# Substitutions in a helical minibinder against a Rieske domain protein

The starting design is a 66-residue minibinder that lays two helices against a Rieske domain-containing protein from Halobacteria. The structures are models, and every statement about better or worse binding is a prediction from the modeled interface, not a measurement.

Target sequence: MSTENRSNTGEAKHILCDDHDLWADEIRFFDVGGDKIMVWRDKEADLHAYTAMCPHQNRDLEETGERESFCGVHDDDKVMTCAAHSWEFDLETGEGLNPSGPELEEYEIGIEDEQIYVVMEDDGE

Starting design: MSLSKEERKKLYFKLSAKLQKVKKIGEKIVKEMKKAGYSEEEVKKFYNEFEEIIERNREKLKKLLL

The two are predicted to dock like this:
């Protein structure tokens, strides 16, 4: 399931870091308003943002996550495996690979004024 | 002919992916050194020298963004 864009008065751009600070093929974790997110810049320099929390038992992928390659592909590192129960996710899409079905919630991410931002609900108070 | 700003940024990220791969290799070497019984001092010395090389190259790459 893809992340819905919720462009309303309760959503805002949250600056994460300078554009150049996140390298290609690097994953970094951010705490945004109490929600932990995982940001990946792939080898083509495209940005992806997901929840940092594995949908199985809400495990923190900063602690349990391991980067792996698809079977038969050397060093692509596009699979995120949660070591708690070996659930696997495709980092390009957020989709579950094993098991299929569960997925990582995805967030809109972009670059503005040389800074990476993610779109998330503001503290809707 | 000089590179455009867009071409320099594309090159920056292309090269940063290579440095990230090298950084991951260095981290694997540290794990193997610990498993092989190298002392904490030896591992720390390697790690510091390795990270210095990575940082030096990171600074060189950032010049492409100027």
């Amino acid at each position: 399931m893809s992340t819905e864009n919720r462009s309303n008065t309760g959503e805002a751009k949250h600056i994460l870091c300078d554009d150049h600070d996140l390298w290609a093929d690097e994953i970094r974790f951010f705490d945004v308003g109490g929600d932990k997110i995982m940001v990946w810049r792939d080898k083509e320099a495209d940005l992806h943002a997901y929840t940092a929390m594995c949908p199985h038992q809400n495990r923190d992928l900063e602690e349990t996550g391991e980067r792996e390659s698809f079977c038969g592909v050397h060093d692509d590192d596009k699979v995120m495996t949660c070591a708690a129960h070996s659930w696997e996710f495709d980092l390009e899409t957020g989709e579950g690979l094993n098991p299929s079905g569960p997925e990582l919630e995805e967030y809109e991410i972009g670059i503005e004024d040389e800074q990476i931002y993610v779109v998330m609900e503001d503290d809707g108070e | 002919m000089s590179l455009s700003k867009e071409e320099r940024k594309k090159l920056y990220f292309k090269l940063s992916a290579k440095l990230q791969k090298v950084k991951k290799i260095g981290e694997k070497i540290v794990k193997e050194m610990k498993k092989a019984g190298y002392s904490e001092e030896e591992v720390k010395k390697f790690y510091n020298e390795f990270e210095e090389i990575i940082e030096r190259n990171r600074e060189k790459l950032k010049k492409l963004l100027l």

Helix 1 of the binder makes most of the contacts. Its Y12, S16 and L19 gather around the target's W23, joined by I54 and R58 from helix 2, while Y12 and L65 meet the neighboring target H20. The binder's F13 rests against target D19, R41 and A45, and lysines along helix 1 pair with acidic target side chains. All substitutions below are in the binder, and each variant is made from, and compared with, the best design so far.

1. K9R with L19A scores above the starting design, and both are kept. R9 preserves the salt bridge to target D19, though it sits near the like charge of target R41, and the smaller A19 still touches target W23. Elsewhere the binder's K23 gains a salt bridge to target E26 and its R58 a hydrogen bond to the target D21 backbone, while A17 loses a contact. A slight resettling of the helices may be the benefit, but neither substitution can be credited alone.

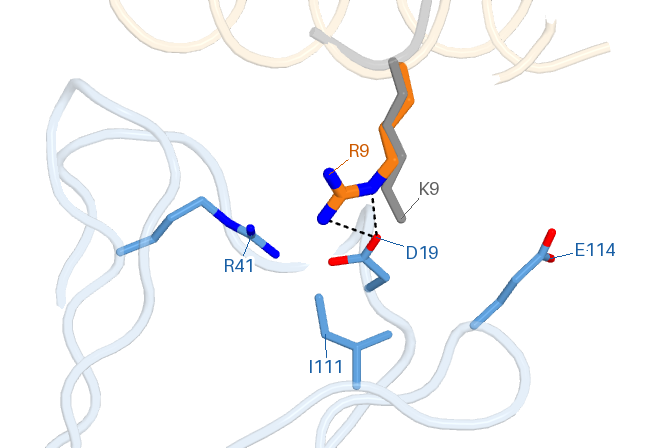
K9R is shown with target D19, R41, I111 and E114, with the old side chain in gray, the new one in orange and target residues in blue. In every panel, a dashed line is a polar contact in that particular model; some don't hold up in repeat predictions, and the text doesn't count them.

2. K5P with R58Q ranks lower and is dropped. Proline gives up the salt bridge from K5 to target E114. Q58 stays against target W23 but lacks the arginine's hydrogen bond to the D21 backbone, and the binder's K23 and K62 also lose contacts. Either substitution could account for the decline.

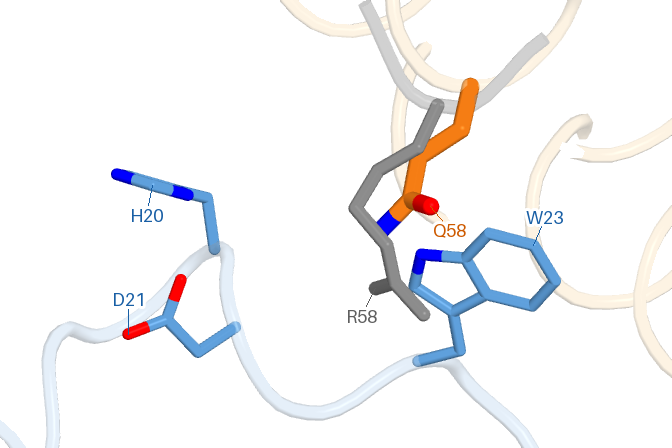
R58Q is shown with target H20, D21 and W23.

3. Q20M, on its own, ranks higher and is carried forward. The glutamine lay against target D25 and E26; methionine keeps both contacts and also reaches W23. A flexible, nonpolar side chain probably helps by covering more of that indole ring.

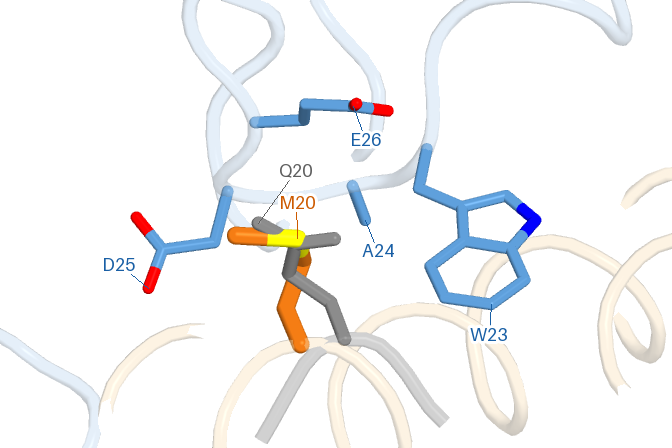
Q20M is shown beside target W23, A24, D25 and E26.

4. F13M with L61K scores far below the best design so far and is discarded. M13 touches the same target residues as the phenylalanine, D19, R41 and A45. On helix 2, however, L61 sat against target W23, and the lysine only grazes it. Trading nonpolar cover for a charge beside the ring is the likelier cost, although the two changes are not separated here.

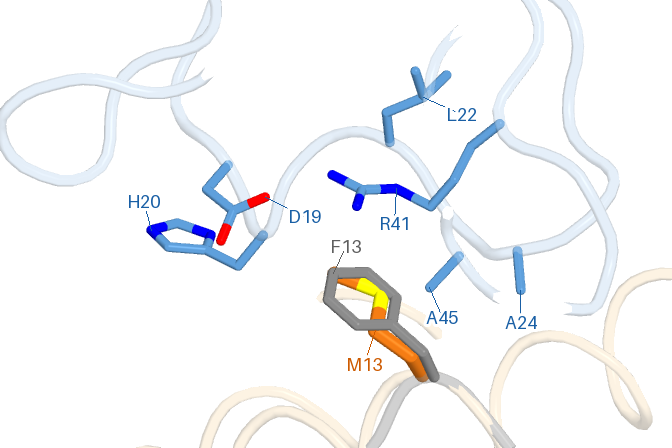
F13M is shown among target D19, H20, L22, A24, R41 and A45.

5. K31R leaves the ranking about where it was and is not adopted. The lysine already forms a salt bridge with target E66; arginine keeps it, lies closer against that residue and adds a bridge to E68. The extra pairing brings no evident gain, perhaps because exposed charges are already well satisfied by water.

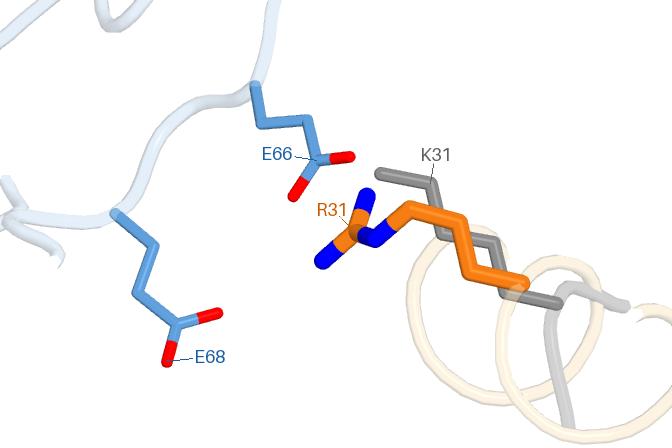
K31R is shown with target E66 and E68.

6. K28R with E42V scores about level with the best design so far, and neither is kept. Position 28 on helix 1 and position 42 on helix 2 make no persistent contact with the target before or after, which fits the lack of effect.

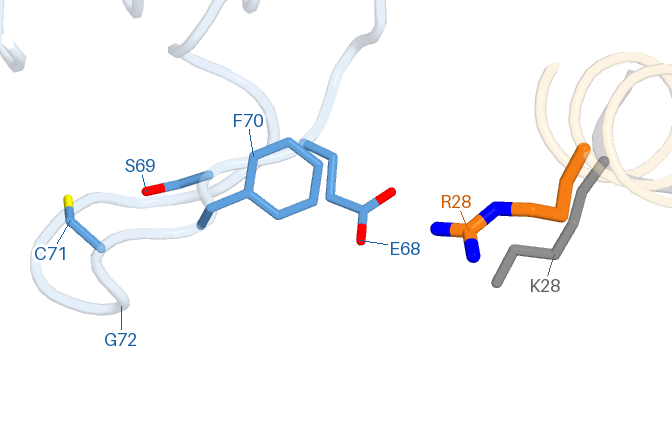
K28R is shown near target E68, S69, F70, C71 and G72.

7. Y12L with F13A ranks far lower and is set aside. The complex can no longer be modeled reliably, so there are no new contacts to read. Y12 had lain against target H20 and W23, hydrogen bonding to the backbone of the first and to the second as well, while F13 covered the patch by target R41. Leucine cannot make those bonds and alanine fills little space, so the pair plausibly removes too much of the central interface.

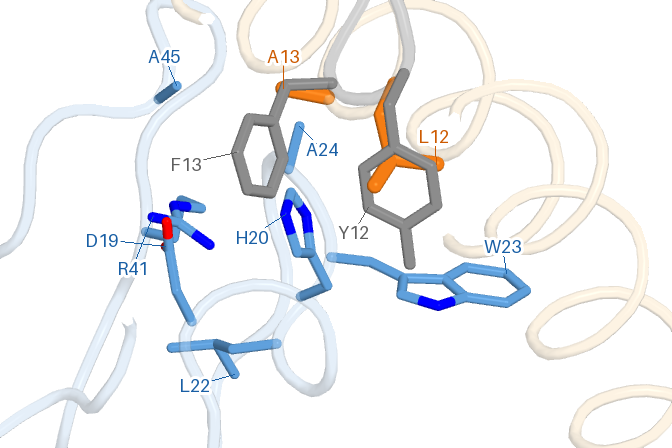
Y12L and F13A are shown with target D19, H20, W23, R41 and A45.

8. R9K with S16L falls far below the best design so far and is not retained. The binder's placement on the target becomes uncertain. Lysine at 9 paired with target D19 in the starting design, so suspicion falls on position 16. There the small serine fits against target W23 and hydrogen bonds to the A24 backbone; leucine would lose that bond and may crowd the helix away.

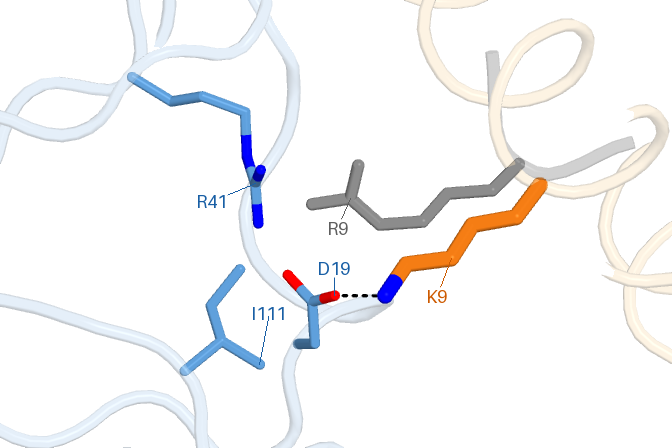
R9K is shown with target D19, R41 and I111.

9. K5R with Y12W also scores far lower and goes no further. R5 maintains the salt bridge to target E114. W12 keeps the tyrosine's contacts with target H20 and W23, except for the hydrogen bond to W23. On helix 2, L61 loses target W23 and L65 loses H20, which L66 now touches. The larger ring may be displacing that helix, though its effect is not isolated.

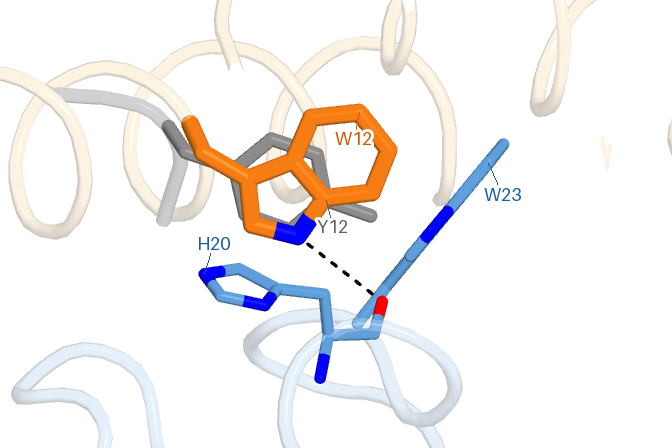
Y12W is shown against target H20 and W23.

10. K24R with K31R ranks higher, and this becomes the best design so far. K24 had a salt bridge to target D25. R24 bridges both D25 and D77, hydrogen bonds to the target D76 backbone and lies against target R67 despite their like charges. R31 pairs with target E66, as the lysine did. Since K31R alone changed little, the gain probably comes from R24, whose broad guanidinium group can serve several partners at once.

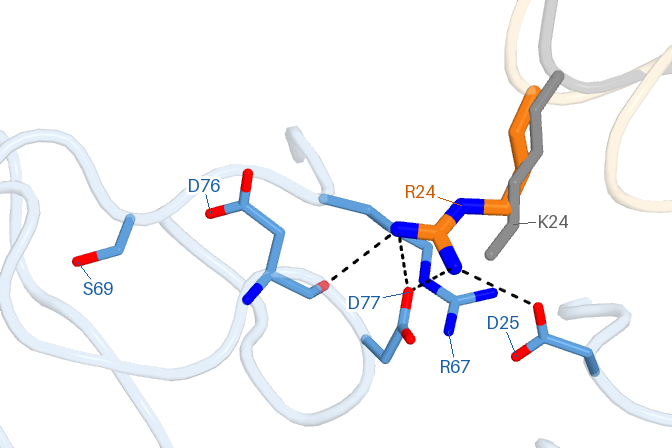
K24R is shown with target D25, R67, S69, D76 and D77.

11. R9K with R58Y scores far below that design and is dropped. K9 still pairs with target D19. Y58 touches target W23 and hydrogen bonds to D21, but cannot replace the salt bridge that R58 now makes to target E26. The binder's L61 and L65 lose their contacts with target W23 and H20, while F13 and L66 pick up H20. The lost charge and a shifted helix 2 are plausible causes.

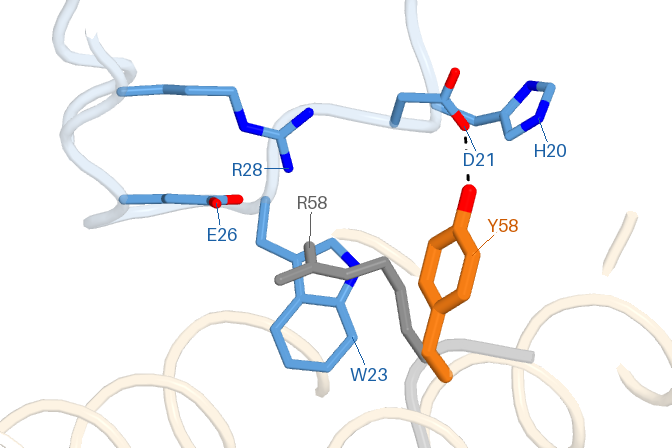
R58Y is shown with target H20, D21, W23, E26 and R28.

12. F13L with N57A ranks higher, and both are carried forward. L13 retains the contact with target R41 but gives up those with D19 and A45. Position 57 only brushes target W23 either way, and the binder's K62 loses its contact with target H20. The contacts do not explain the gain. Alanine favors a helix more than asparagine does, which might contribute.

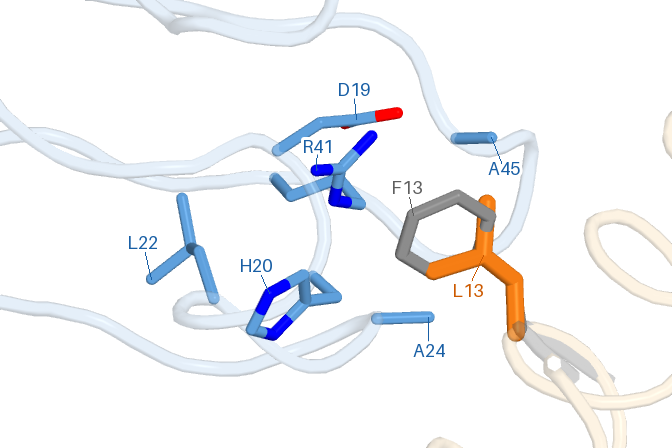
F13L is shown among target D19, H20, L22, A24, R41 and A45.

13. S16M with A57I ranks far lower and is discarded. No dependable binding arrangement emerges. Both substitutions add bulk near target W23, and methionine cannot reproduce the serine's hydrogen bond to the target A24 backbone. Together with variant 8, this suggests that position 16 has little room, although both tests include another substitution.

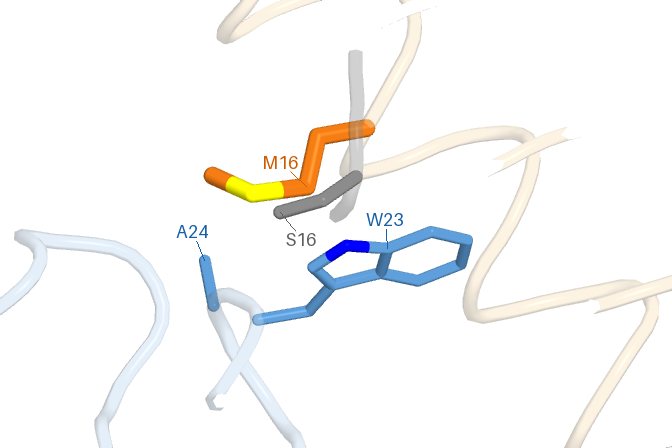
S16M is shown next to target W23 and A24.

14. L13M with L65V makes no real difference to the ranking, so the leucines stay. M13 touches target A45 as well as R41, V65 still meets target H20, and the binder's L66 joins it there. Methionine thus seems acceptable at 13, which strengthens the case against L61K in variant 4.

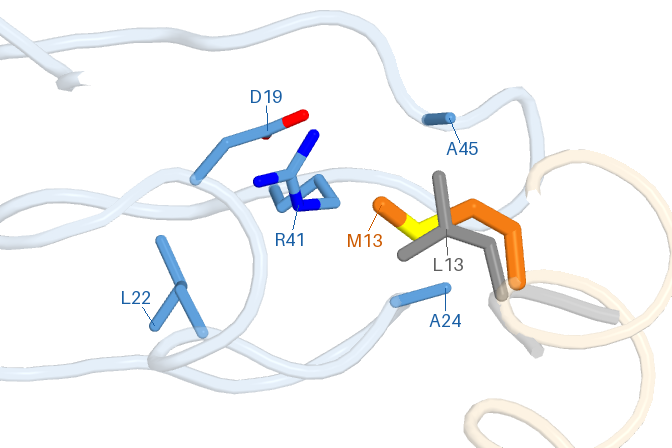
L13M is shown with target D19, L22, A24, R41 and A45.

15. R24E with K28N scores far below the best design so far and is not kept. E24 loses the arginine's whole network and places a negative charge beside target D25. K28, which by now pairs with target E68, becomes an asparagine with no lasting contact, and the binder's R31 also loses its bridge to E68. Removing positive charge from this acidic surface probably outweighs the new contacts made by the binder's A57 and K62.

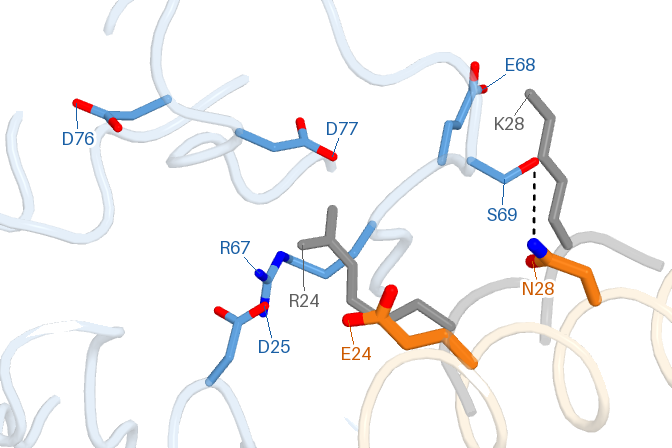
R24E and K28N are shown with target D25, R67, E68, D76 and D77.

16. L13I with A19L ranks far lower and is set aside. The model cannot settle on a placement for the binder. L13 had touched target R41, and A19 target W23. Isoleucine branches close to the backbone and may fit poorly at 13. Leucine at 19 was accommodated in the starting design, but might now compete for space with M20 beside the target's W23. Both explanations remain conjecture.

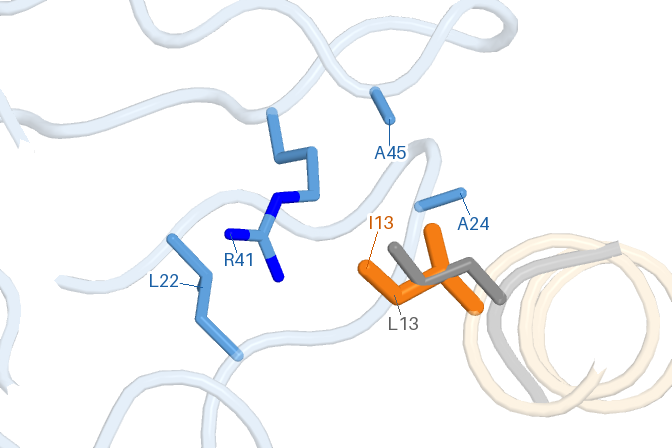
L13I is shown with target L22, A24, R41 and A45.

17. R24N with A57K scores below the best design so far and is dropped. The short, neutral N24 hardly reaches target D25 and loses the contacts with R67, D76 and D77. K57 skims target W23 as the alanine did, and the binder's K62 regains target H20. Loss of the arginine's network is the likely cost, and the decline is milder than in the variant that reversed this charge.

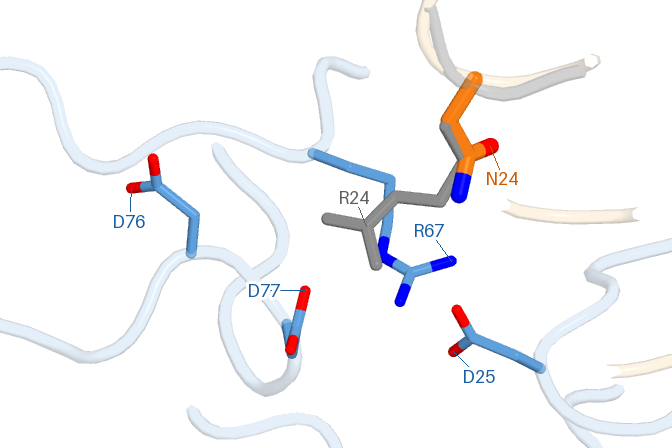
R24N is shown with target D25, R67, D76 and D77.

The best design overall is variant 12, which carries K9R, F13L, L19A, Q20M, K24R, K31R and N57A. It ranks far above the start, and its interface is predicted with confidence.

Final design: MSLSKEERRKLYLKLSAKAMKVKRIGEKIVREMKKAGYSEEEVKKFYNEFEEIIERAREKLKKLLL

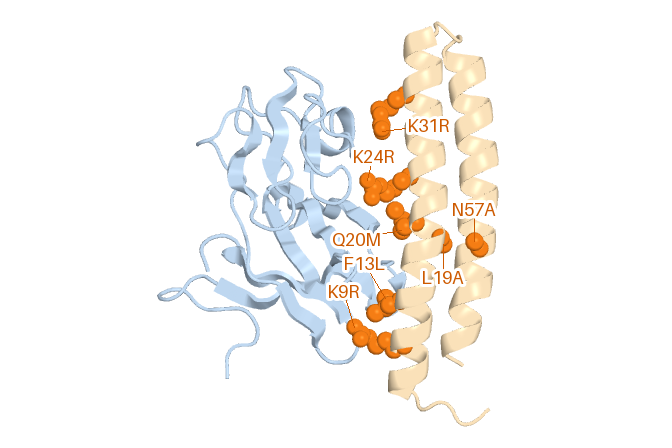
The final complex is shown with the target in pale blue, the binder in pale orange and the side chains that differ from the start as orange spheres.

The predictions favor a binder that closely surrounds the target's W23 and H20. That means tyrosine at binder position 12, a small hydrogen-bonding serine at 16, methionine at 20, and nonpolar cover from A19, I54, L61 and L65. Position 13, by target R41, takes leucine or methionine and need not be aromatic.

Around this center, the models favor positive side chains facing the target's acids: above all R24 at target D25 and D77, and R58 at target E26 and the D21 backbone. The binder's K5, R9, K28 and R31 supply further salt bridges, though an extra bridge at 31 alone brings no predicted gain. The changes to avoid, all inferred from paired substitutions, are bulk at 16, leucine or tryptophan at 12, lysine at 61, the combination of I13 and L19, and loss of arginine at 24 or 58, especially an acid at 24.